# Editing a nanobody against a ribonuclease P protein

The target is the ribonuclease P protein component from Tsuneonella: MTVQTIRKRADFLAANRGVRVARPGFILLAHPNGGRGKRFGITVTKRVGNAVVRNRMKRRFRELLRDALPSEGLADHDHVLIGRDGGIERDFSALREELGVALARAAKGQGDPPRRRARNR

The starting binder is a nanobody (VHH): QVQLQESGGGLVQAGGSLRLSCAASGRTDDILATGWFRQAPGKEREFVAAIFDVFDEIKYVDSVKGRFTISRDNSKNTVYLEMNSLKPEDTAVYYCGASDRLLGDMSGPKEYKYWGQGTQVTVSS

Numbering runs sequentially along each chain, without an antibody scheme. Nothing was measured in the laboratory: all structures and binding effects are computed predictions.

The target's site combined basic residues (Arg9, Arg20, Lys46, Arg47, Arg84) with a nonpolar patch around helical Phe12 and strand residue Ile82. The starting binder met it with all three CDR loops.

## 1. Phe55Trp

Phe55Trp, in CDR2, was predicted to strengthen binding. Phenylalanine had rested against the target's Phe12, whereas tryptophan lay against Arg9 and Leu13 on the same helix. Its broader ring probably suited both the leucine and the arginine's long side chain. This variant became the running best.

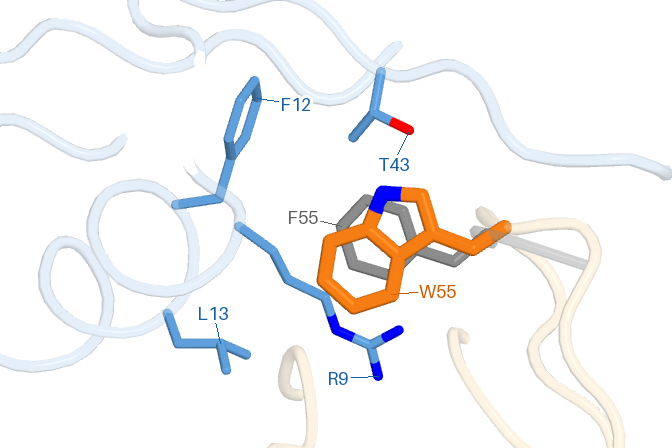
Phe55Trp near target Arg9, Phe12 and Leu13, with the old side chain gray, the new one orange and target residues blue. Each close-up shows one of several predicted models, with close polar atoms joined by dashes; the description keeps to bonds found in a majority of the models.

## 2. Leu102Ser

In CDR3, Leu102Ser was predicted to destabilize the complex severely. Leucine had contacted the target's Phe12 and Ile82 and hydrogen-bonded through its backbone to Asn16. The variant could not be docked reliably, perhaps because a small polar side chain left the nonpolar patch uncovered. Leucine stayed.

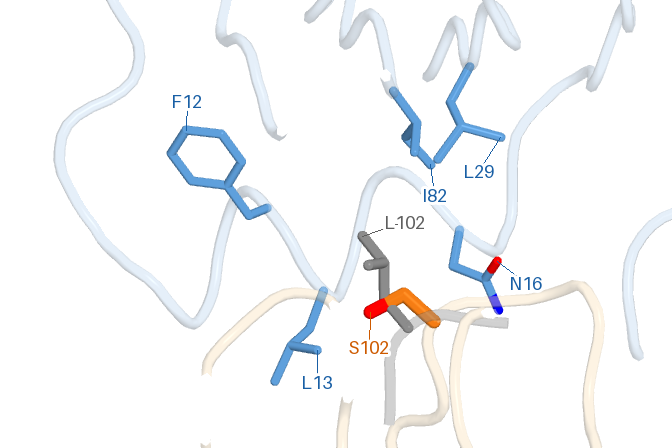
Leu102Ser beside target Phe12, Asn16 and Ile82.

## 3. Arg101Pro

Much weaker binding was predicted for Arg101Pro, also in CDR3. Arginine had leaned on the target's Arg115, despite the like charges of that residue and nearby Arg20. Proline removed the charge, yet no dependable binding arrangement emerged. Its rigid backbone may have distorted the loop next to the binder's Leu102. The edit was dropped.

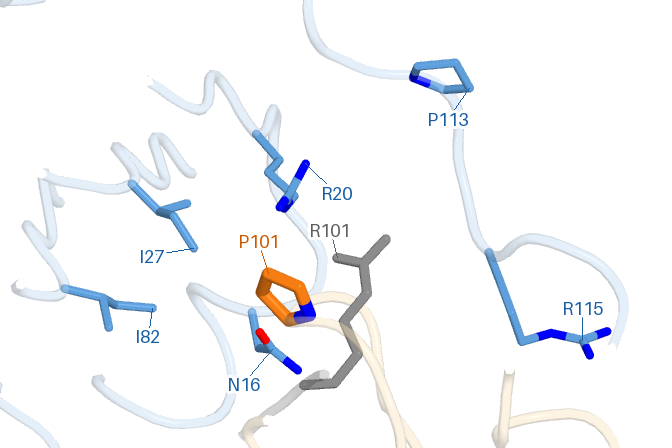
Arg101Pro near target Asn16, Arg20 and Arg115.

## 4. Leu32Arg

The CDR1 edit Leu32Arg was predicted to weaken binding sharply. Leucine had sat against the target's Ile82, and with arginine the binder's placement became uncertain. A long, charged side chain probably could not replace that nonpolar fit, so leucine was retained.

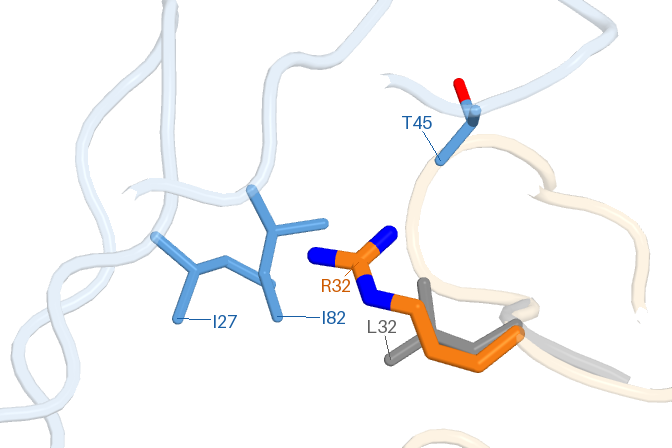
Leu32Arg, laid onto the earlier design's pose, near target Ile27, Thr45 and Ile82.

## 5. Glu111His

Glu111His, in CDR3, left predicted binding essentially unchanged. Glutamate had only grazed the target's Arg115, and histidine found no lasting partner. There was apparently little to lose, and the running best stood.

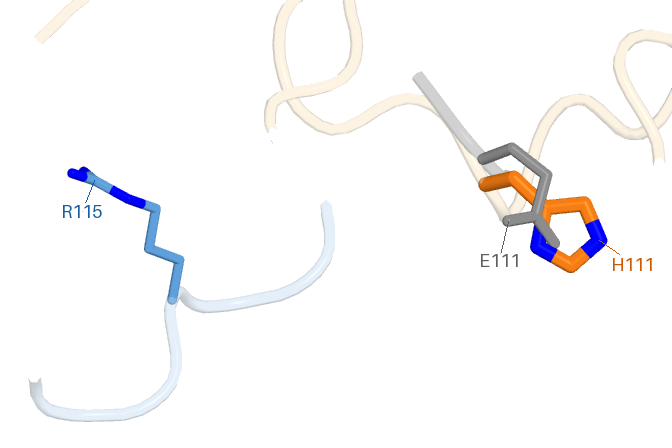
Glu111His near target Arg115.

## 6. Asp29Ser

Asp29Ser, in CDR1, was predicted to stabilize the complex. Aspartate had lain against the target's Arg84 and Asp85. Serine kept those contacts and added hydrogen bonds to Asp85, including its backbone. A neutral hydroxyl probably suited this acidic neighbor better than another negative charge did.

Contacts also shifted around the target's Arg47, which lost hydrogen bonds to the binder's Thr28 and Asn77 and gained one to Thr34. Binder Leu102 slipped off target Ile82. Ser29 joined Trp55 in the running best.

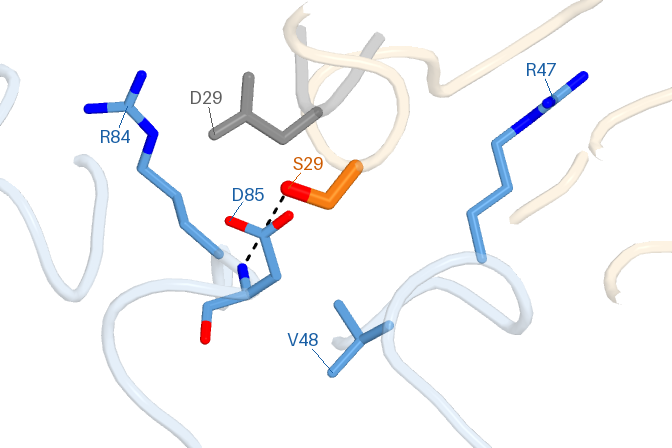
Asp29Ser beside target Arg47, Arg84 and Asp85.

## 7. Leu102Phe

With Leu102Phe, binding was predicted to strengthen greatly. In the running best, this CDR3 leucine had packed only against the target's Phe12. Phenylalanine preserved that contact and the backbone hydrogen bond to Asn16, while also pressing against target Leu13, Asn16, Leu29, Thr43, Val80 and Ile82.

The ring appeared to fill a largely hydrophobic pocket between helix and strands, outweighing some lost CDR2 packing. The edit was carried forward.

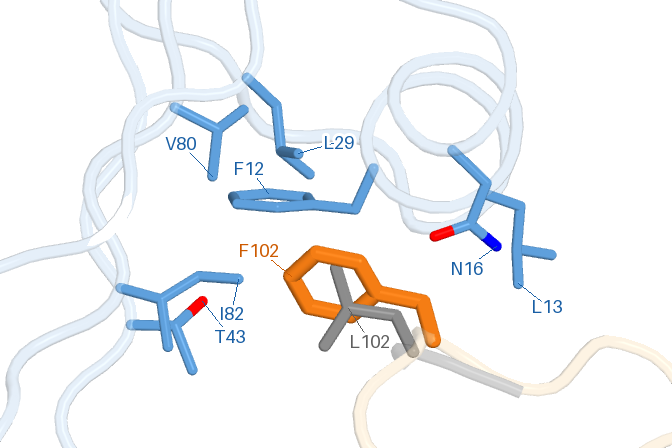
Leu102Phe among target Phe12, Leu13, Leu29, Val80 and Ile82.

## 8. Lys113Phe

Lys113Phe, in CDR3, was predicted to destabilize the complex markedly. Lysine had no stable target contact, while phenylalanine reached the target's Arg115. However, the binder's Phe102 lost its packing with target Phe12, and both it and Arg101 lost hydrogen bonds to target Asn16. The edit may have pulled the loop out of position, and it was discarded.

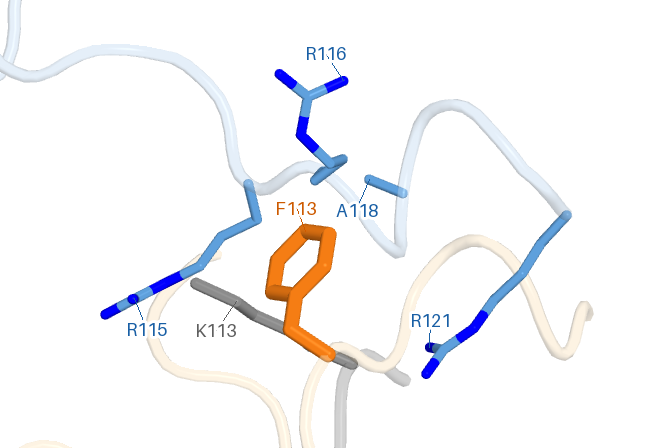
Lys113Phe near target Arg115, Arg116 and Ala118.

## 9. Glu111Lys

Reversing a CDR3 charge with Glu111Lys had no appreciable effect on predicted binding. Glutamate now formed a salt bridge with the target's Arg117, and lysine made no persistent contact. That bridge, to a loop near the target's C-terminus, apparently contributed little. Glutamate remained.

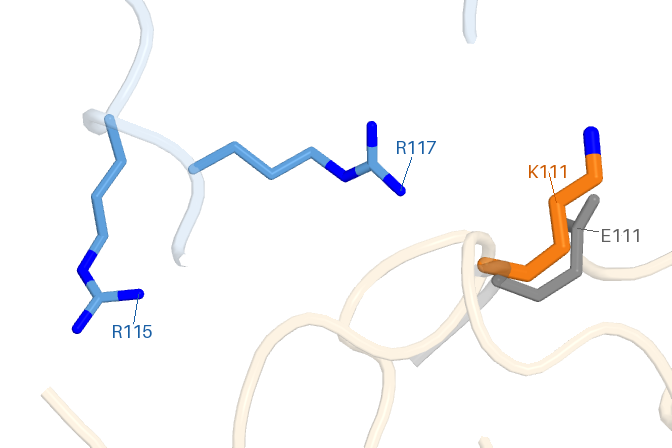
Glu111Lys near target Arg115 and Arg117.

## 10. Thr28Phe

Predicted stability held steady with Thr28Phe in CDR1. Threonine had brushed the target's Arg47, and phenylalanine only skimmed Arg47 and Asp85. The ring seemed to find no pocket to fill, and the edit was not kept.

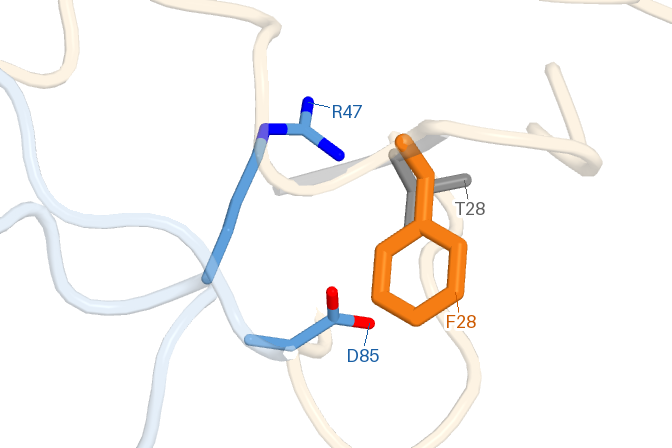
Thr28Phe near target Arg47 and Asp85.

## 11. Leu103Met

Leu103Met, in CDR3, was predicted to be neutral. Leucine had made glancing contact with the target's Leu13, and methionine touched Leu13 and Arg9 just as lightly. These similarly sized nonpolar side chains appeared interchangeable, so the running best was unchanged.

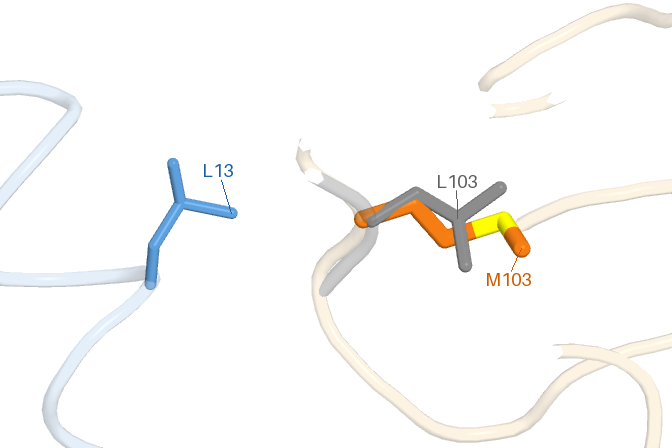
Leu103Met beside target Leu13.

## 12. Phe102His

Phe102His was predicted to weaken binding drastically. Histidine kept CDR3's backbone hydrogen bond to the target's Asn16, but of phenylalanine's extensive packing only the Leu13 contact survived. The binder's Asp100 also lost its backbone hydrogen bond to target Arg20. Together with the serine result, this suggested that the pocket needed hydrophobic bulk, which a polar ring could not supply. Phenylalanine stayed.

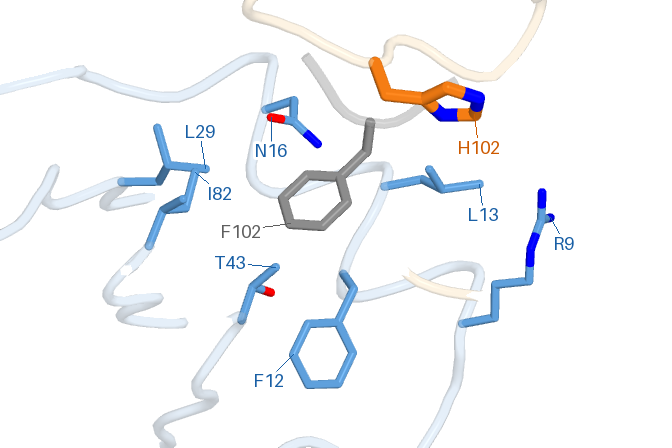
Phe102His among target Phe12, Leu13, Asn16 and Ile82.

## 13. Asp56Asn

In CDR2, Asp56Asn made little difference to predicted binding. Aspartate's salt bridge with the target's Lys46 gave way to a faint contact. Exposed charge pairs often gain little over interacting with water, which may explain the tolerance. The edit was set aside.

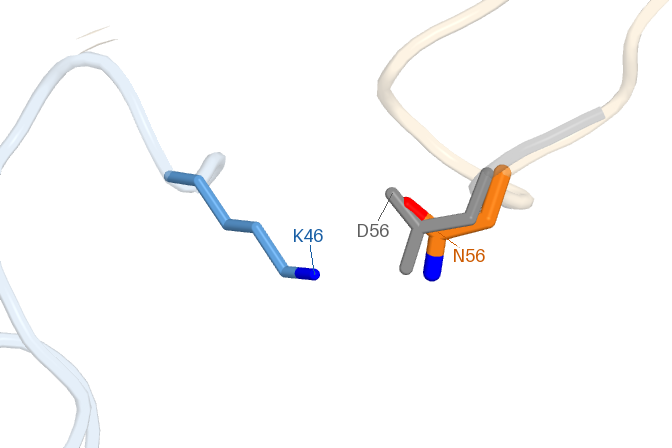
Asp56Asn beside target Lys46.

## 14. Tyr112Phe

The complex was predicted to be about equally stable with Tyr112Phe in CDR3. Both rings merely grazed the target's Ala118, suggesting that tyrosine's hydroxyl did little at the interface. The running best kept tyrosine.

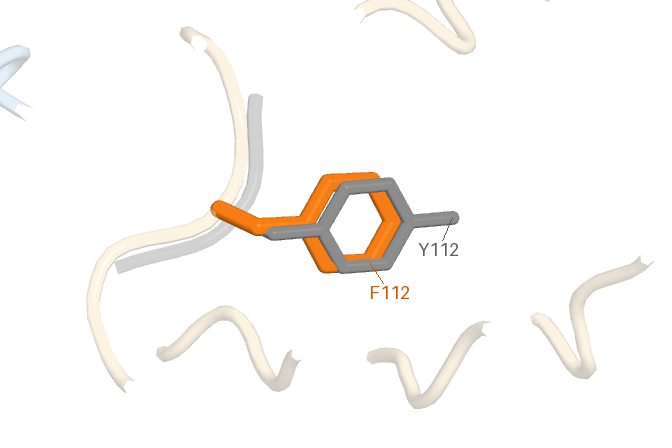
Tyr112Phe, with no target residue close enough to be drawn.

## 15. Leu103Phe

Leu103Phe, in CDR3, was predicted to weaken binding. Leucine had lightly touched the target's Leu13, and phenylalanine added only marginal contacts with Arg9 and Asn16. These contacts did not explain the loss, though a rigid ring may have fitted the loop less well than leucine or methionine. The edit was rejected.

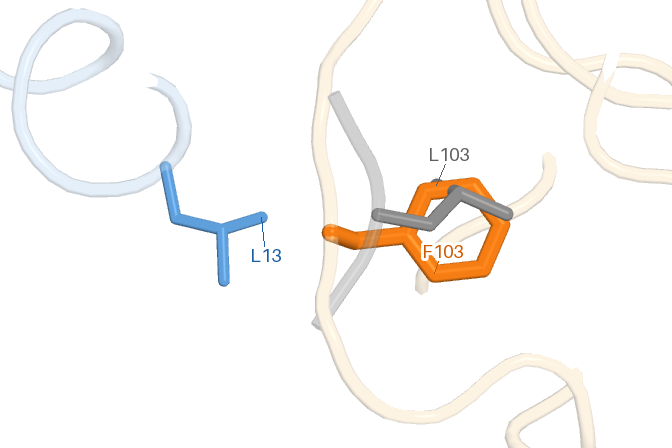
Leu103Phe beside target Leu13.

## 16. Leu32Ala

Leu32Ala, in CDR1, was predicted to destabilize the complex heavily. Leucine had packed against the target's Ile82, and the alanine variant settled into no reliable position. With arginine also poorly tolerated, the site seemed to require both leucine's size and its nonpolar character. Leucine was kept.

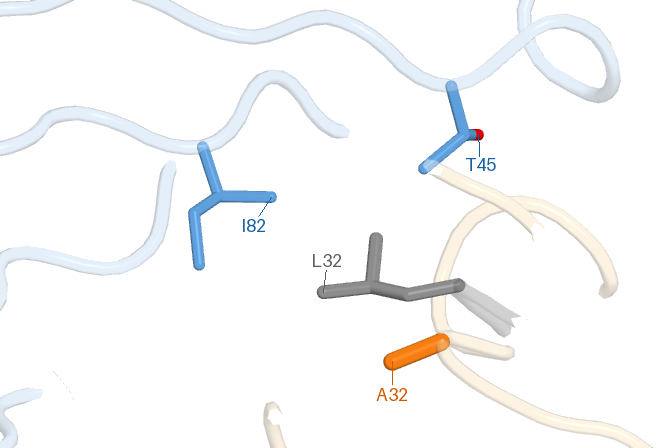
Leu32Ala near target Thr45 and Ile82.

## What this target wants from a binder

The best design overall combined Asp29Ser, Phe55Trp and Leu102Phe. It was predicted to bind far more strongly than the starting nanobody, with a confidently modelled interface.

Its sequence: QVQLQESGGGLVQAGGSLRLSCAASGRTSDILATGWFRQAPGKEREFVAAIFDVWDEIKYVDSVKGRFTISRDNSKNTVYLEMNSLKPEDTAVYYCGASDRFLGDMSGPKEYKYWGQGTQVTVSS

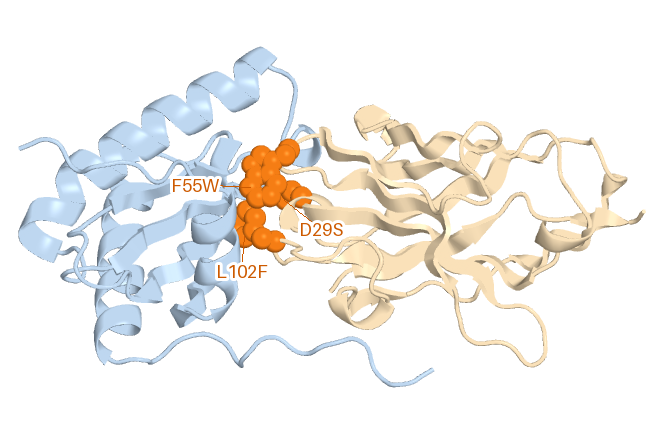
The final complex, with the target pale blue, the binder pale orange and the side chains that differ from the start as orange spheres.

The predictions favor a hydrophobic center with well-matched polar contacts around it. On the binder, they favor phenylalanine at 102 to fill the pocket lined by target Phe12, Leu29, Val80 and Ile82, and leucine at 32 to cover Ile82. They also favor tryptophan at 55 against the helix bearing target Arg9 and Phe12, and a small hydrogen-bonding serine at 29 beside target Asp85.

Although the target is very basic, the salt bridges from binder Asp56 and Glu111 each appeared dispensable, and the edits at 28 and 112 changed little. The predictions argue against polar side chains at binder position 102, arginine or alanine at 32, proline at 101, and phenylalanine at 103 or 113.